Designing a minibinder for a fungal SRPBCC protein

A phenylalanine on a loop, surrounded by leucines and other nonpolar side chains, marks this site on the SRPBCC domain-containing protein of Dichomitus squalens. All structures and binding effects here are computed rather than measured, and they may be mistaken.

Target: MSNLPPLAFQALTEFVVSVEIGAPLEEVWKILIDLQSYPLWNPYHCSVIIVDGRSHKPTEDPSLRAPAVLALAVQTPATLDNAKQPVVLYEHITLVDHANHRIIWGGGRLPSIFRAEHAQALSATSDGKTLYEVRHAFGGLSGYLMRRVVGGTMPQGLQATVDALKKKAEGRA

Starting binder, 64 residues: MKKYLKILFEFDNEKFEFQIEIDPDTGKPTDDSAALYLMQFLQEAAERYLESGAKDLKIKIWEE

The predicted pose of the binder on its target:
Amino acid sequence: MSNLPPLAFQALTEFVVSVEIGAPLEEVWKILIDLQSYPLWNPYHCSVIIVDGRSHKPTEDPSLRAPAVLALAVQTPATLDNAKQPVVLYEHITLVDHANHRIIWGGGRLPSIFRAEHAQALSATSDGKTLYEVRHAFGGLSGYLMRRVVGGTMPQGLQATVDALKKKAEGRA
Amino acid sequence: MKKYLKILFEFDNEKFEFQIEIDPDTGKPTDDSAALYLMQFLQEAAERYLESGAKDLKIKIWEE
């Protein structure tokens, strides 16, 4: 059964990936919320930093929290030997739910133009493992345009993310 | 020749233009990061529009 929360809007373009991780839920959660570790293991979201919403400079408190703004560095393709500079996006964290193991961030104050939601959820399986689910969805003008241009790059990046957390949590990165 | 998907935002006497090179054989962008650069553009354009206080936003999208 999925632990992804209901999407806050009607998606025009949507990607979902998942992986089963051979580690206990709370151990996986501890890794997922440790933003400072991302450059060490995440080949797609290679840097995630809490920033001031106006200056975009790192805040004193680096902890994952909501509401907050993050600077998200994204590599395409999601590989360690990437010659390109990562693309930096600024996203708003709208949910960090430690009780239900959900994180949501998204973009845009003008949803008719840019509406995106990135949701991550963990849940325990019946045999004591963890299901990690990630959804990225676009609405508004961005949803229409992403349908035209995204191709396979985002699903591949999201898959690389979930596989990387699996490797990290299972004791190898 | 080369093919482009073009986007123009106009408000308050400003123009924000963006383009993505398209492979005419596949119909897909030539740059793997095109979707990410498009996200950057859309975020920036929306922020500039909102901060401008302009009432009229004109958006054109075309291929050439």

The binder lays its helix across that phenylalanine, target F114, while its strands and a loop meet the target helix bearing L145, R148 and V149. Each mutant is made from the incumbent, the best design so far, and compared with it. Swaps always refer to binder residues.

1. Would the binder bind better or worse after D32→P and L36→Y? Prediction: neither, it should be similar. On the helix, L36 rests against target V74 and V87. The larger tyrosine also reaches T76, T153 and M154 and hydrogen-bonds to Y44. Loop residue 32 loosens its contact with target T153, possibly offsetting that gain. The starting design remains the incumbent.

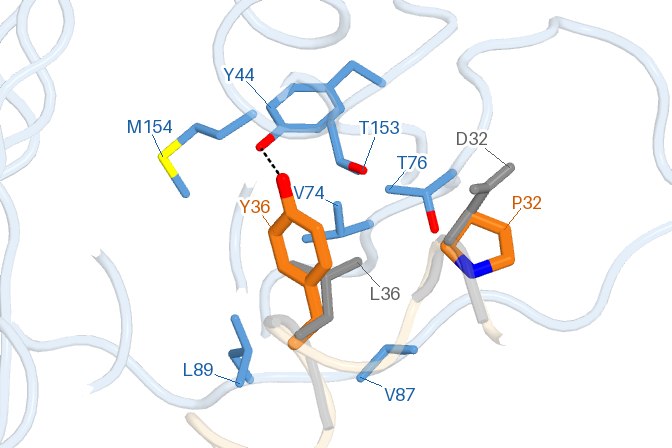
L36→Y and D32→P near target Y44, V74, T76 and T153, with old side chains gray, new ones orange and target residues blue. Only one of the repeated predictions is pictured each time, with dashes for its possible hydrogen bonds; the description keeps to bonds found in a majority of the models.

2. Is there any binding benefit from I20→L and L36→E? Prediction: no benefit, no harm. Either isomer at position 20, on the second strand, touches target V149. E36 keeps V74 and V87 and hydrogen-bonds to target Y44, which may compensate for placing a charge among nonpolar groups. Neither swap is kept.

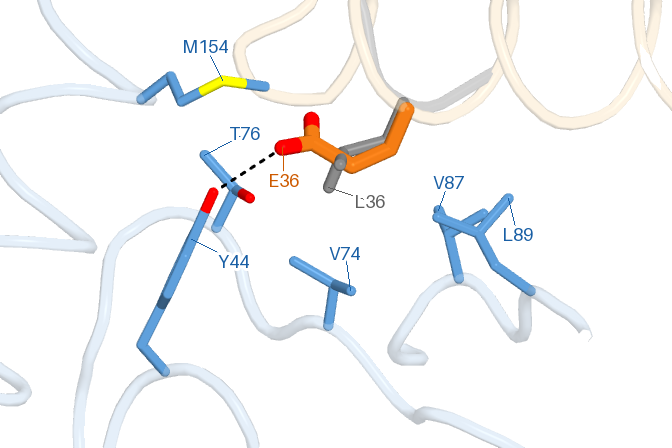
L36→E with target Y44, V74 and V87.

3. Does I22→L weaken or strengthen the binder's grip? Prediction: the grip is essentially unchanged. This second-strand position only grazes target R148 with either side chain, so reshaping it probably has little to act on. I22 stays.

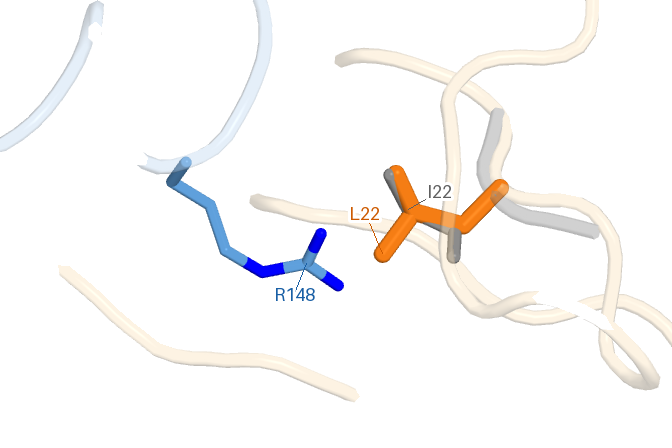
I22→L beside target R148.

4. Does G27→N make the binder bind better? Prediction: no, binding stays about the same. The loop backbone already hydrogen-bonds to target R148, and asparagine adds a side-chain bond to it. Water may compete well for such a bond. G27 stays.

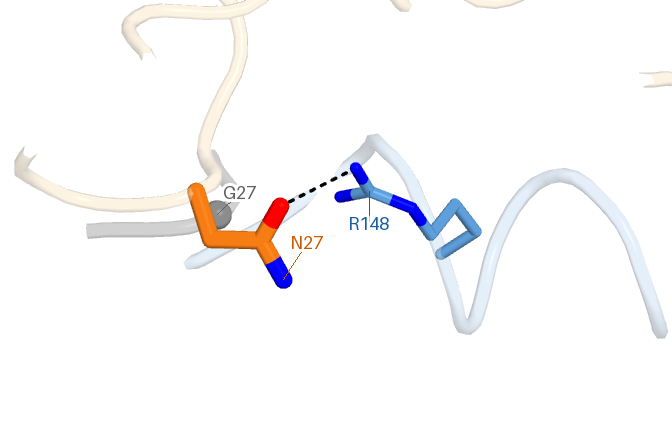
G27→N beside target R148.

5. Would E51→K help or hurt the interaction? Prediction: neither, really. This helix position makes no lasting contact with the target as glutamate or lysine, which likely explains why reversing its charge matters little. The swap is dropped.

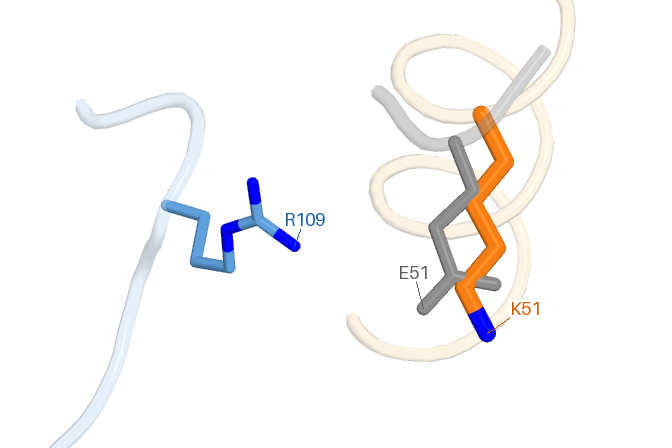
E51→K with target R109.

6. Do L5→Q and Q40→M strengthen or weaken the complex? Prediction: they weaken it. Methionine on the helix still lies against target V87 and L89, but cannot make glutamine's hydrogen bond to the V88 backbone. Q5, on the first strand, settles against target V149, while binder G27 loses its bond to R148. The missing bonds are plausible causes, though neither swap is tested alone. Both are discarded.

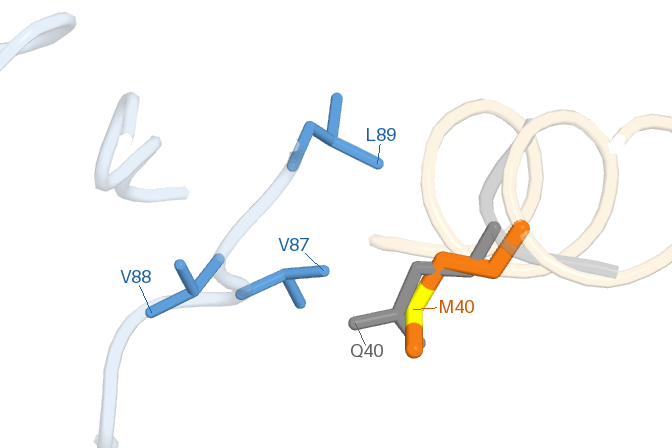
Q40→M with target V87, V88 and L89.

7. Would binding be better or worse after D31→E and M39→S? Prediction: it should be similar. Loop residue 31 gives up its salt bridge with target K84. On the helix, the small serine keeps target L89 and F114 but falls short of F138 and M146. The contacts do not explain why these losses cost so little. The incumbent stands.

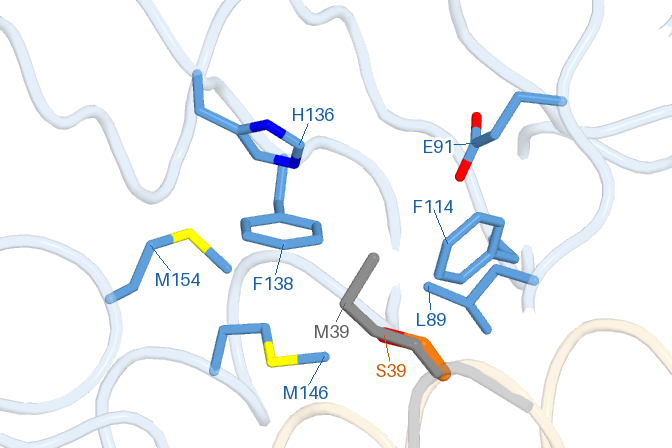
M39→S with target L89, F114, F138 and M146.

8. Is there any benefit from D32→S and L42→D? Prediction: none, the pair is a large liability. Helix residue L42 nestles against target F114, S142 and L145, whereas aspartate keeps only F114. Neighboring nonpolar contacts and the binder's D31 salt bridge also go, although S32 makes a backbone hydrogen bond to target T153. A carboxylate in this oily patch is the likelier culprit, but the swaps are not separated. Both are dropped.

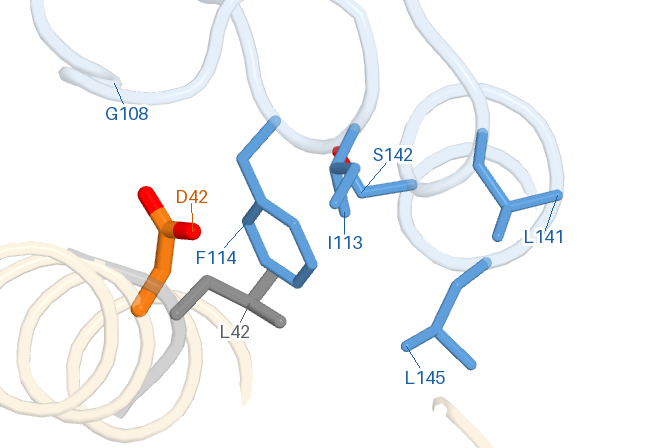
L42→D with target F114, S142 and L145.

9. Do D32→P and L36→F loosen or tighten the grip? Prediction: it is essentially unchanged. Phenylalanine extends from target V74 and V87 to Y44, T76 and M154, but has no hydroxyl to bond with Y44. P32 again only brushes the target, so a gain and a loss could be cancelling. The incumbent stays.

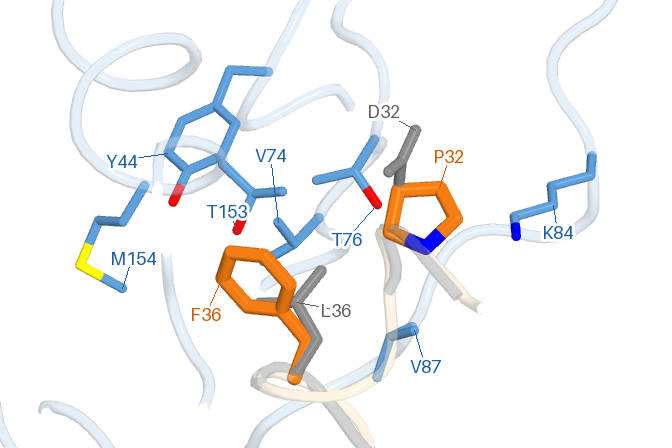
L36→F and D32→P with target Y44, V74, T76, V87 and M154.

10. Does L42→I improve binding? Prediction: no, it stays about the same. Like aspartate, isoleucine keeps target F114 and loses S142 and L145. Its milder outcome suggests that nonpolar character matters more at this helix position than exact fit. L42 is retained.

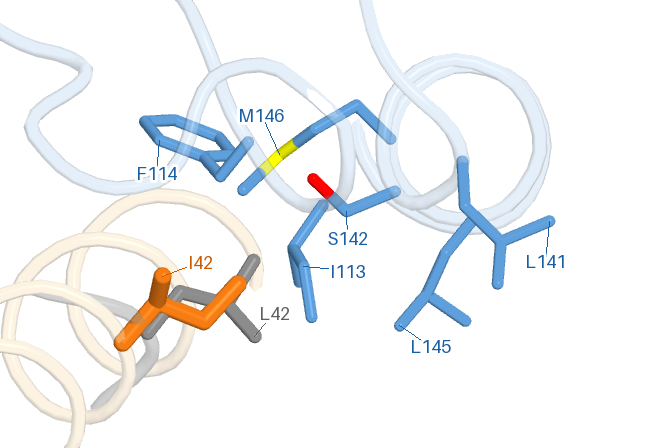
L42→I with target F114, S142 and L145.

11. Would L38→E help or hurt the interaction? Prediction: it hurts badly. Helix residue L38 covers target L145 and M146, while glutamate finds no stable partner. Binder I20, D31 and A35 lose contacts too. A charge facing this nonpolar surface probably unsettles the surrounding fit. L38 stays.

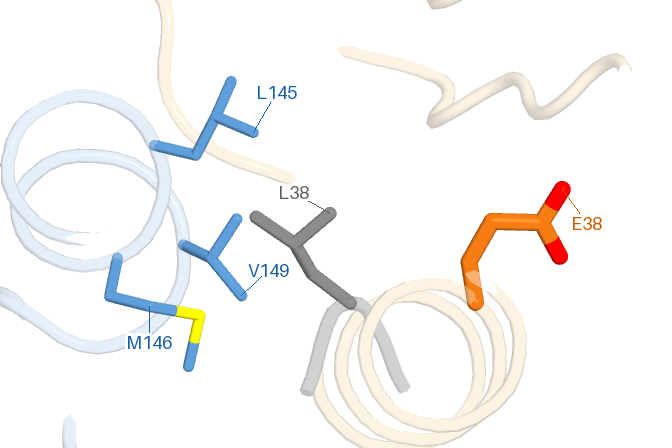
L38→E with target L145, M146 and V149.

12. Do A35→P and L36→Y strengthen or weaken the complex? Prediction: they strengthen it. Early in the helix, where proline is often tolerated, its ring extends alanine's contact with target V150 to M146 and V149. Y36 makes the same broad contacts and Y44 hydrogen bond as in mutant 1, now with binder D32 intact. Proline is never tried alone, so the credit belongs to the pair. This mutant becomes the incumbent.

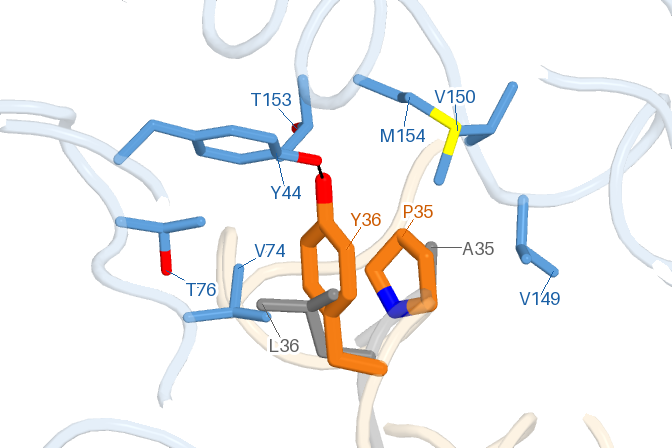
A35→P and L36→Y with target Y44, V74, T76, V149 and V150.

13. Would the binder bind better or worse after E47→D? Prediction: neither, it should be similar. The shorter acid on the helix no longer lies along target R109 but still forms the salt bridge, so the extra length seems dispensable. E47 stays.

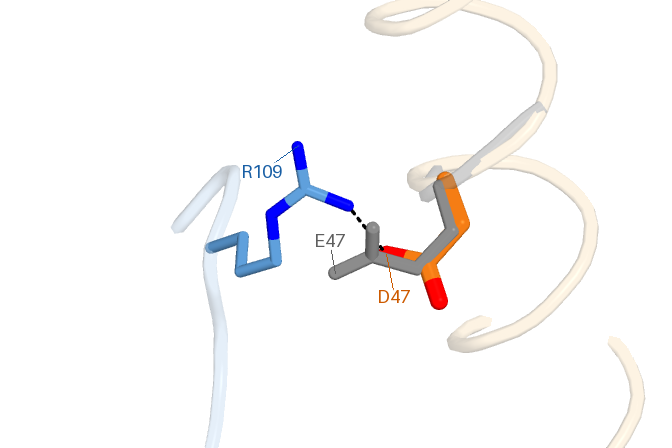
E47→D beside target R109.

14. Is there any benefit from F9→W and I59→W? Prediction: none, they are a liability. On the first strand, W9 adds target L110 to its I113 contact. On the third, W59 adds I113 to L141. Yet binder L42 loses target S142 and L145, and binder Q43 loses F114. The bulky rings may prop the helix away from its seat, though their separate effects are unknown. Neither is kept.

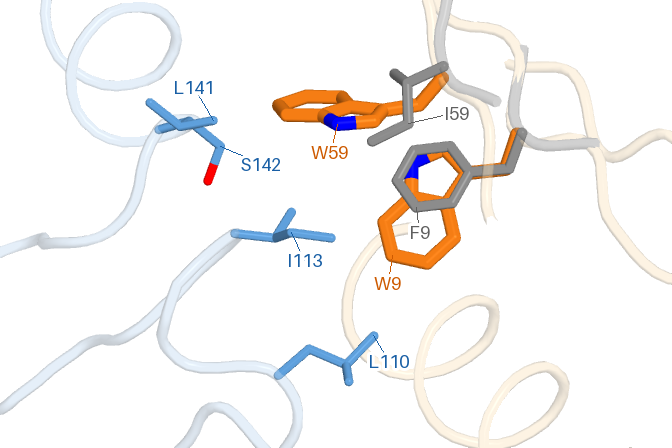
F9→W and I59→W with target L110, I113, L141 and S142.

15. Does S33→D weaken or strengthen the grip? Prediction: it is essentially unchanged. Serine at the helix's start hydrogen-bonds to target T76 and K84. Aspartate keeps the T76 bond, touches V87 and forms a salt bridge with K84, but binder D31 loses its own bridge to that lysine. The lysine appears simply to trade partners. S33 stays.

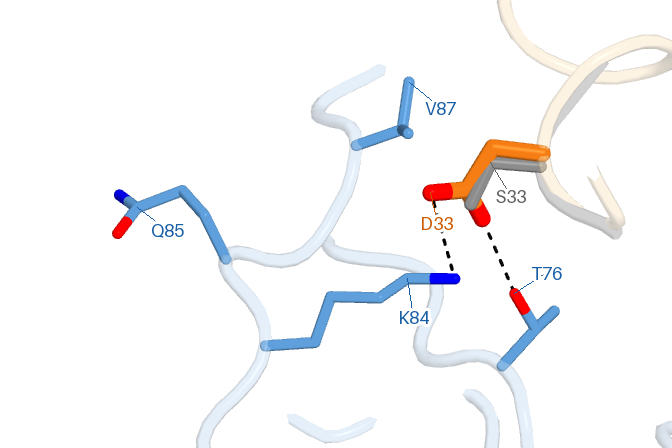
S33→D with target T76, K84 and V87.

16. Does E47→R make the binder bind better? Prediction: no, binding stays about the same. Arginine abolishes the salt bridge with target R109 and makes no lasting contact of its own. Together with mutant 13, this suggests the bridge contributes little. E47 stays.

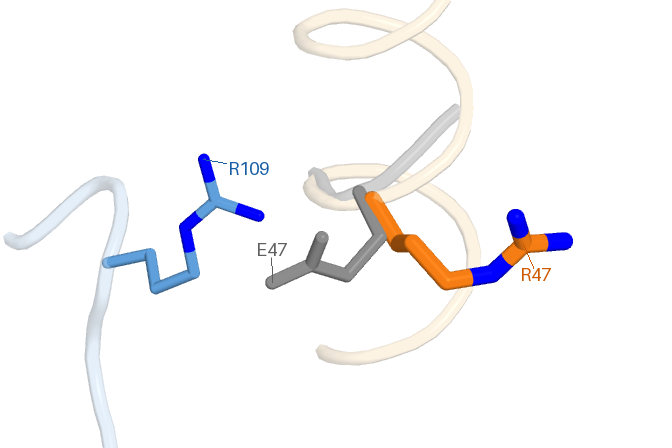
E47→R with target R109.

17. Would K28→L help or hurt the interaction? Prediction: it helps. The loop lysine puts a positive charge close to target R148. Leucine removes that charge and rests against target G151, where the lack of a side chain leaves room. Relief of repulsion, new packing or both could account for the gain. This mutant becomes the incumbent.

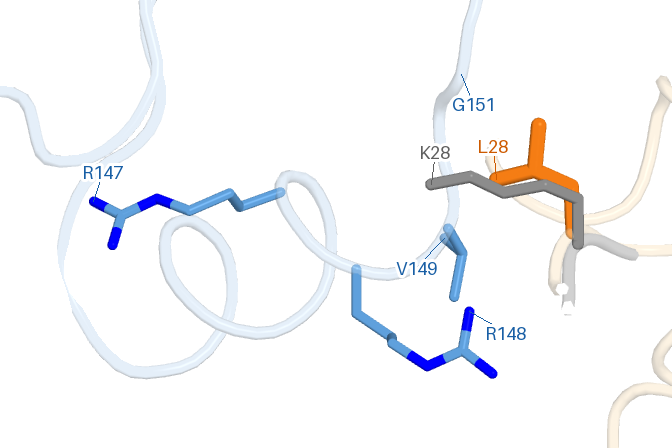
K28→L with target R148 and G151.

The best design overall carries K28→L, A35→P and L36→Y. It is predicted to bind better than the start, and its interface is modelled with confidence.

Final binder: MKKYLKILFEFDNEKFEFQIEIDPDTGLPTDDSAPYYLMQFLQEAAERYLESGAKDLKIKIWEE

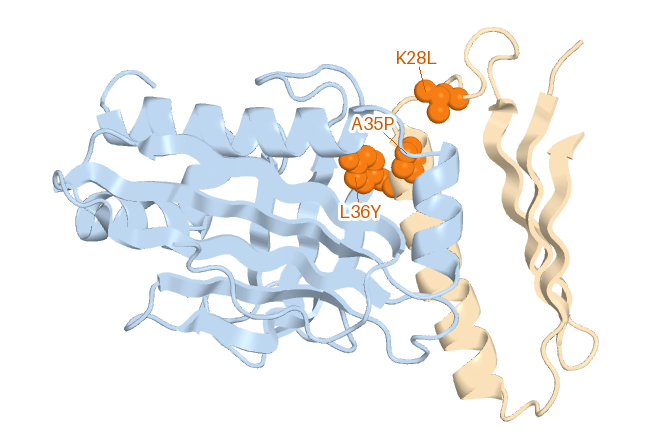
The final complex, with the target pale blue, the binder pale orange and side chains that differ from the start as orange spheres.

What does this target want? The predictions favor a nonpolar helix face, with leucine at binder 38 against target L145 and M146, and leucine or isoleucine at 42 against F114. They favor proline at 35 together with tyrosine at 36, covering target V149 and V150 and bonding to Y44. In the binder's loop they favor leucine over lysine at 28, near target R148 and G151. Glutamine at 40 is worth keeping for its bond to the target backbone, though that evidence comes from a paired swap.

The predictions argue against an acid at binder 38, probably also at 42, and against tryptophans at 9 and 59 together. Binder 39 appears more forgiving than its contacts suggest, and adjusting polar contacts at 27, 33 or 47 brings little predicted change.